The target is a pseudouridine synthase from unclassified Spirochaetota.

Target sequence: MNDNIRLQKFLSERGVASRRKAEELIISGKIKVNGVVADKLGVKVSANDIVEYDGKILKSVDKVYIVLNKPKNYICSRDAQFNRKSVYDIIREDKKIFTVGRLDYLSEGLIILTNDGDFANGVIHPSKGVKKEYIVESDQKPSANMIKNFINGVNIGDITYKASNIVKTGDSNVLRITLAEGKKREIREVYKFFGLKIKRLLRDKIGKMSLDDLKLSSGEFRYMTKNELEGYIYGNI

Starting nanobody, numbered sequentially along the chain: QVQLQESGGGLVQAGGSLRLSCAVSGITVSTYNLYWYRQAPGKQRELVAIIANNGYIRYADSAKGRFTISRDNTKNTVYLQMDNLKPEDTAVYYCNAARGLTEYWGQGTQVTVSS

Here is the predicted structure of the unmutated complex.
């Protein structure tokens, strides 16, 4: 297996800069690889290479994997706006972690945090086929027409929203909705279009990983190894 | 009523060791994520170590290899063993317990490392 990665990715993973800023640092001659200035994009490095920035040798960064049952009224970004609390107020990690995907301010449930960009891409990229399941409670019973249109694909403005599956629960106001795509605010936009007010939106599954299996209460989180987390998501648990 | 009481701080020469204890009452430590933080004068409070309720342990880079967090569920107590102490470890050390949206802080214990 080829472990070589592009130098700008190497720098970004170690917290030197964003990938774009890292490209600027490379081009301006600020980066040395094995004692030699690396001033061209396209240079690849491995764990055996010595990479230096600002007189300091860059060290390996431990990978962190966390699963949170996100409470309502928390944002997923670090830039708190309008005094809103964020998931980073709950998880005070010294590593530069980020959310794998997002949940809206008023949404609840499973969210993964990590500093492993390749892992994160494997979970959220649509071509990887990782589905998410949501429990959605509305103020009124969703109509058969709404359910049919969401499964078949409904056009709202420029965007087509399509659920992979919708299952009725024992409560007429509650649906289990499976999405294979990550369109922004998809469930909320569809419910709004059909005149439904969402009372609760809970992501209870990412792949095969479920809140029931994890037994996480609102605001609780769990550290995991990469293998353990992959086992939950892909069904080896 | 929940109380977190740190002890074991003090003055120590560089290269020395200290063991901090955080005695907890009013909650069961095994159901909480447990933290040690520290704050040097004029600095922001920073994470030192975590022992999660499932036993998973993480250290800040500054503590890794020198500090050891542990807990004793029968004594309802959290520990921080600090070895090879350096003057930059001088700070007030705080114990914290958190679960969901609930958290509790101790009052802190002073650690001073002389050169």

All complexes were modeled, so the structures and binding outcomes are predictions, not measurements.

## Variant 1: R99P

R99P, in the binder's CDR3, ranked lower than the starting design, which served as the first reference. Arginine had rested against target E220, whereas the proline variant could not be placed on the target with confidence. Proline restricts the backbone and lacks an amide hydrogen, so it may have disturbed the way this loop met the target.

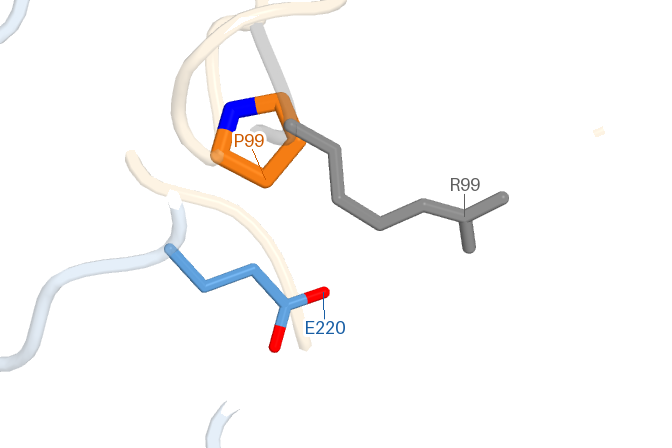
R99P beside target E220, with the old side chain in gray, the new one in orange and the target in blue. Only one of the repeated predictions is pictured each time, with dashes for its possible hydrogen bonds; a bond that most other predictions lack is treated as absent in the text.

## Variant 2: N33I

The CDR1 mutation N33I was predicted to weaken binding sharply. Asparagine had only grazed target F221, yet with isoleucine the model found no reliable binding arrangement. So light a contact does not explain so large a loss, though a branched, nonpolar side chain may have fitted poorly here.

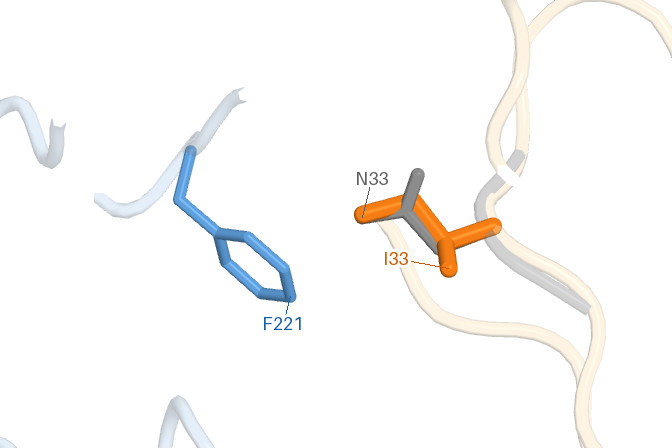
N33I near target F221, with the variant superimposed on the earlier design's pose.

## Variant 3: A52L

A52L, in CDR2, was inferior by the score. Alanine had sat just within reach of target Y223, and leucine left the binder's placement uncertain. A larger hydrophobic group can gain contact with an aromatic ring, but only if there is room, and here there probably was too little.

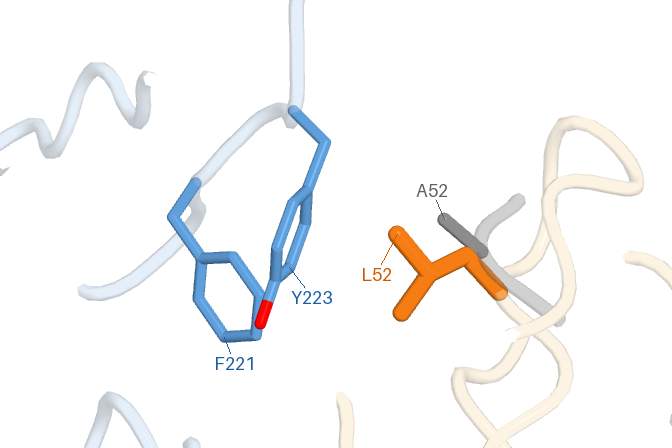
A52L with target F221 and Y223.

## Variant 4: N54R

With N54R in CDR2, the design ranked lower. Asparagine had formed a hydrogen bond to the backbone of target Y223. Arginine instead lay against target R222, bringing positive charges together, and the binder shifted on the target. Repulsion is a plausible cause, although this variant alone could not separate it from the lost bond or the shift.

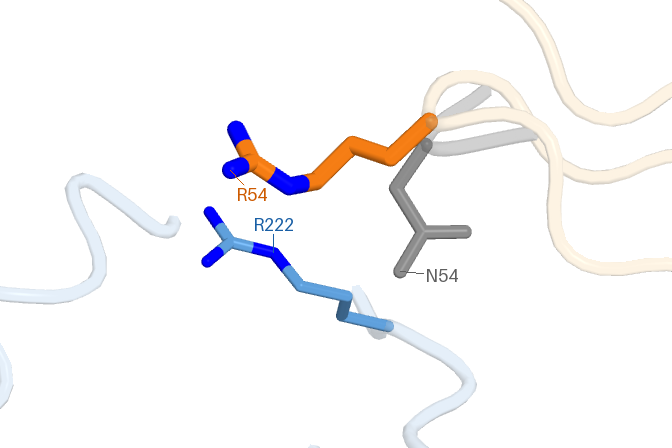
N54R beside target R222, with the old binder superimposed on the new pose.

## Variant 5: R99Y

R99Y was predicted to be harmful. Like the arginine before it, this CDR3 tyrosine leaned on target E220, so the contacts offered no clear explanation. A bulky, rigid ring may suit the surroundings of that acidic residue less well than a more adaptable polar side chain.

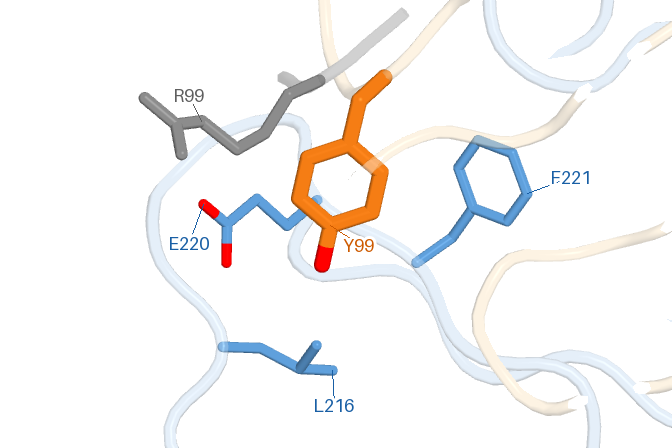
R99Y with target L216, E220 and F221.

## Variant 6: Y35F

Y35F, in CDR1, left the ranking essentially unchanged and was not kept. Either ring made only glancing contact with target F221, while elsewhere binder D61 came close to the similarly charged target D62. The tyrosine hydroxyl appeared dispensable in this background.

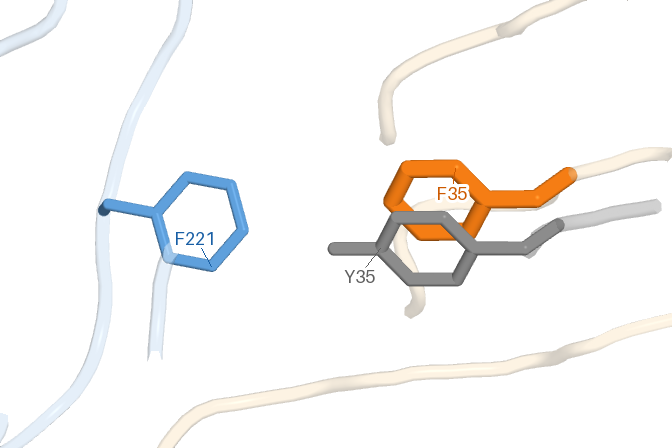
Y35F near target F221.

## Variant 7: E103P

The CDR3 mutation E103P was predicted to strengthen binding, and this variant became the reference. Glutamate had formed a salt bridge with target R92, and proline nestled against that residue instead. Contacts between binder I50 and target Y223, and between binder L101 and target Y74, were lost.

These changes do not obviously add up to a gain. An exposed salt bridge often contributes little because water already satisfies its charges, and proline may have more than compensated by steadying the end of the loop.

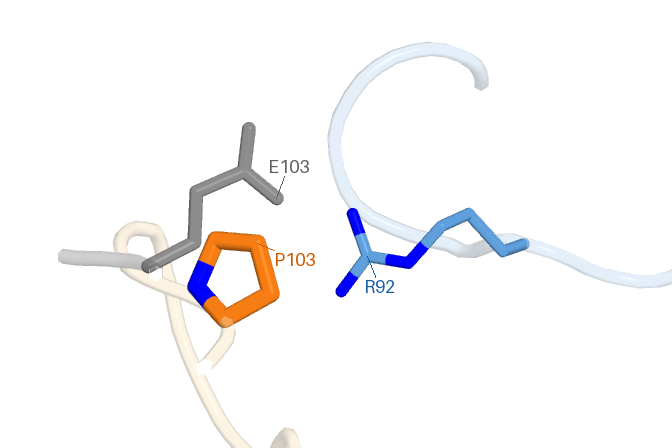
E103P beside target R92.

## Variant 8: N96L

Added to the E103P design, N96L was predicted to be harmless but brought no benefit, and it was left out. At the base of CDR3, both asparagine and leucine merely brushed target R92. The extra hydrophobic surface apparently found nothing useful to cover.

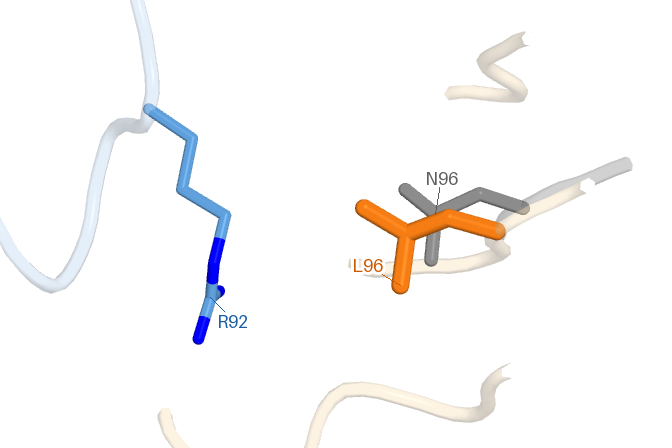
N96L near target R92.

## Variant 9: N54Y

N54Y ranked about level with the reference and was not adopted. The CDR2 asparagine had touched target Y223 and hydrogen-bonded to its backbone, whereas tyrosine lay against target R222. Meanwhile, binder Y35 gained a hydrogen bond to target Y223, and binder I50 regained contact with it. These gains may have offset the loss. Tolerance of a large neutral residue also suggests that charge contributed to the N54R result.

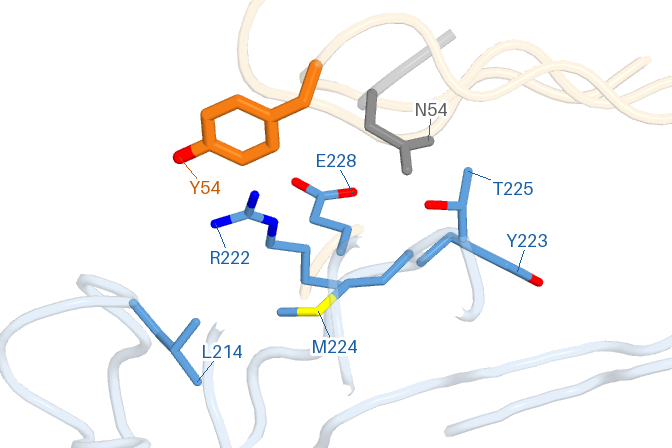
N54Y among target L214, R222, Y223, M224, T225 and E228.

## Variant 10: A52I

A52I ranked far lower than the reference. In the E103P background, this CDR2 alanine sat directly against target Y223, and replacing it with isoleucine yielded no dependable model of the complex. Together with A52L, this pointed to a tight space that accepts a methyl group but not a bulky aliphatic side chain.

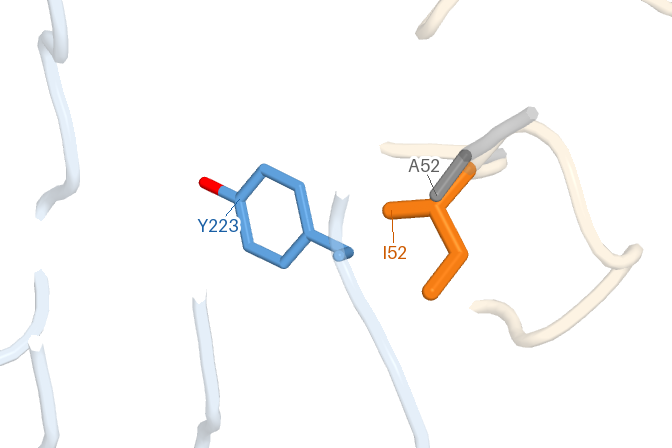
A52I beside target Y223.

## Variant 11: R99N

Predicted binding hardly changed with R99N, and arginine was retained. In the reference, binder R99 touched target E220, formed a salt bridge with it and shared a backbone-to-backbone hydrogen bond with target F221. Asparagine preserved only the backbone bond.

The positive charge therefore seemed unnecessary, at least alongside E103P. The earlier losses with proline and tyrosine may have reflected backbone restriction and bulk more than the removal of charge.

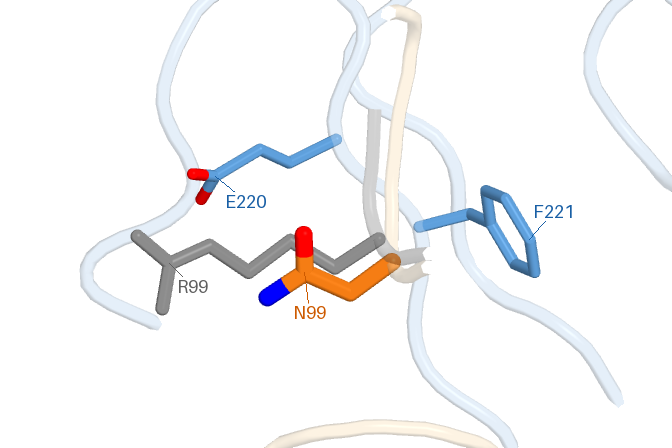
R99N with target E220 and F221.

## Variant 12: Y35E

Y35E was predicted to weaken binding. The CDR1 tyrosine had lightly touched target R92, F221 and Y223, while glutamate held no consistent contact, even with the oppositely charged R92. Since phenylalanine had been tolerated, the ring probably supplied useful shape or nonpolar surface that a carboxylate could not.

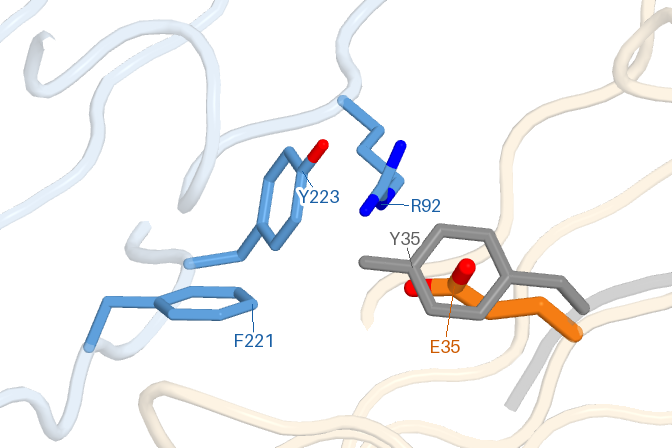
Y35E with target R92, F221 and Y223.

## Variant 13: N33G

By the score, N33G was inferior to the reference. Asparagine had rested on target Y223, and glycine made no lasting contact with the target. Removing the side chain may have left a gap or loosened CDR1. With isoleucine also disfavored, the position seemed to prefer asparagine's particular combination of size and polarity.

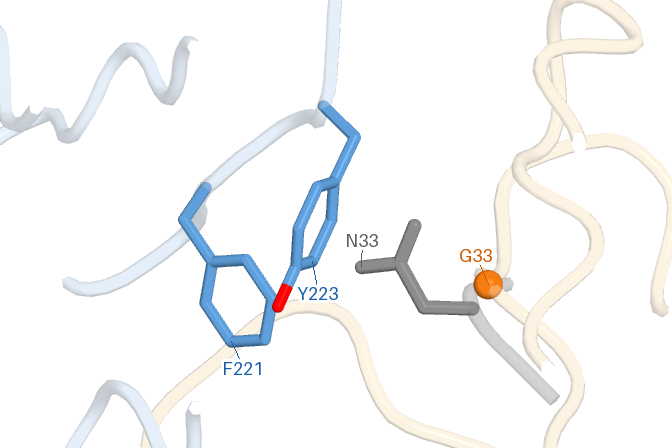
N33G near target F221 and Y223.

## Variant 14: Y56L

Y56L, in CDR2, ranked higher and joined E103P in the reference. Both the old tyrosine and the new leucine lay against target Y223, so no change of partner explained the gain. The smaller hydrophobic side chain may simply have fitted more comfortably beside the target's ring.

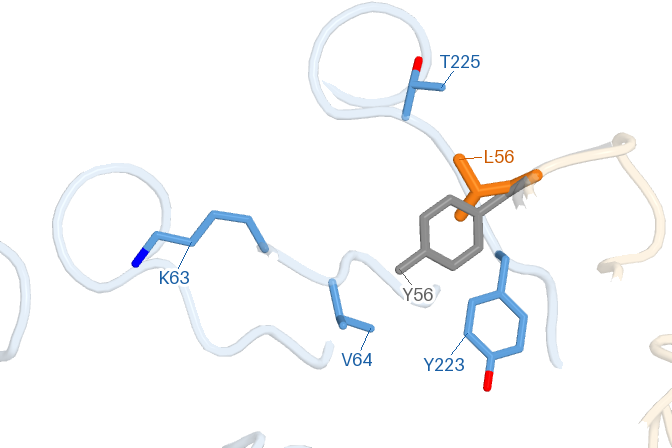
Y56L with target K63, V64, Y223 and T225.

## Variant 15: R58K

The CDR2 mutation R58K was predicted to be harmful, and the reference stood. Arginine had formed salt bridges with target E93 and D94 and pressed against target V64 and K95. Lysine lost these interactions and kept only the unfavorable proximity to the positive charge of K95. Charge alone was evidently insufficient, and arginine's longer reach and broad guanidinium group probably allowed it to span the acidic residues.

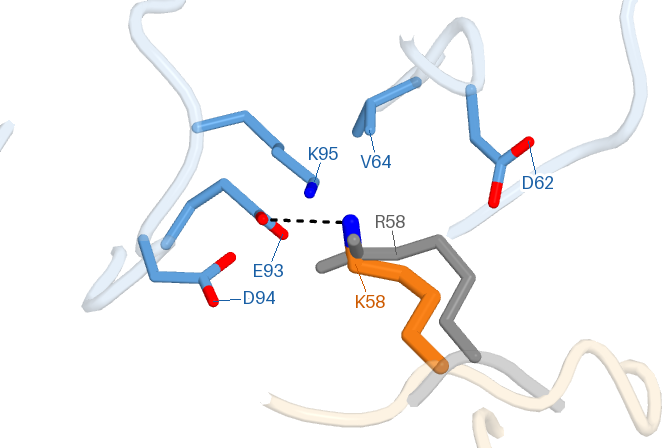
R58K among target D62, V64, E93, D94 and K95.

## Variant 16: N53S

N53S, also in CDR2, was superior by the score and was carried forward. Asparagine had skimmed target R222 and Y223, while serine had no persistent target contact of its own. Elsewhere, binder Y35 gained a hydrogen bond to target Y223, and binder I50 settled against that residue. The benefit was probably indirect, with the smaller side chain letting other residues seat better. Those same contacts had appeared with N54Y without a net gain, so they did not guarantee improvement.

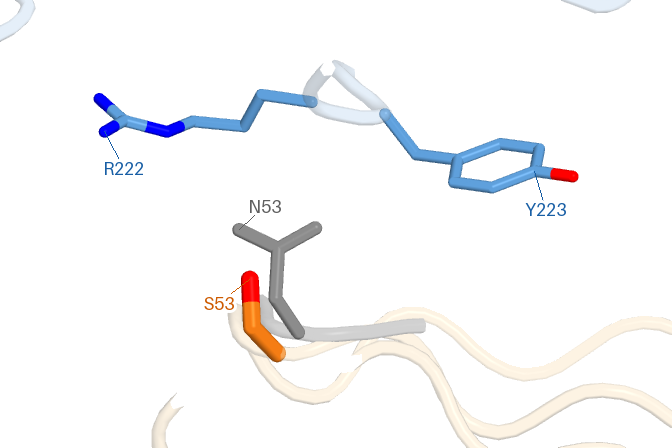
N53S near target R222 and Y223.

## The resulting design

The best design combined N53S, Y56L and E103P. It ranked far higher than the starting nanobody, and its interface was predicted with moderate confidence.

Final sequence: QVQLQESGGGLVQAGGSLRLSCAVSGITVSTYNLYWYRQAPGKQRELVAIIASNGLIRYADSAKGRFTISRDNTKNTVYLQMDNLKPEDTAVYYCNAARGLTPYWGQGTQVTVSS

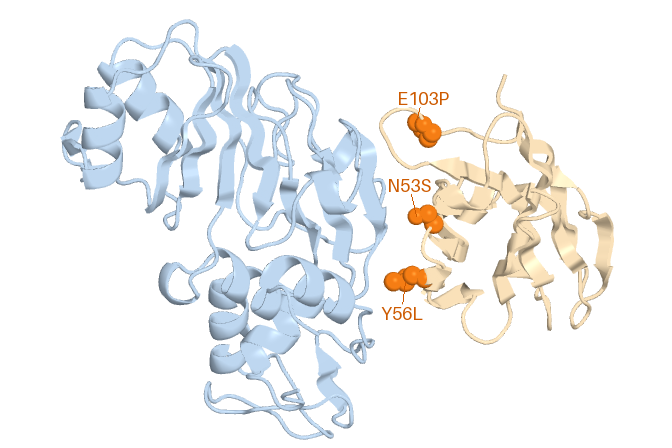
The whole final complex, with the target in pale blue, the binder in pale orange and the side chains changed by N53S, Y56L and E103P as orange spheres.

## What the predictions favor

The predictions favor a close fit around target Y223. In the final model, binder N33, I50 and A52 lay against it, Y35 hydrogen-bonded to it, and N54 bonded to its backbone. Among the residues tried, the preferred choices were asparagine at binder position 33, an aromatic ring at 35, small side chains at 52 and 53, and a neutral residue at 54. Leucine was preferred at 56, where it ended up against target T225.

Beside target E93 and D94, the predictions favor arginine at binder position 58. Binder L47 also touched target D94, binder K64 formed a salt bridge with target D62, and binder L101 contacted target I90 and G219, but these positions were never varied. In CDR3, the favored features were proline at 103, near target R92, and arginine or asparagine at 99, with its backbone bonded to target F221.

The binder changes most strongly disfavored were isoleucine at 33 or 52. Others to avoid, on these predictions, are glycine at 33, glutamate at 35, leucine at 52, arginine at 54 next to target R222, lysine at 58, and proline or tyrosine at 99.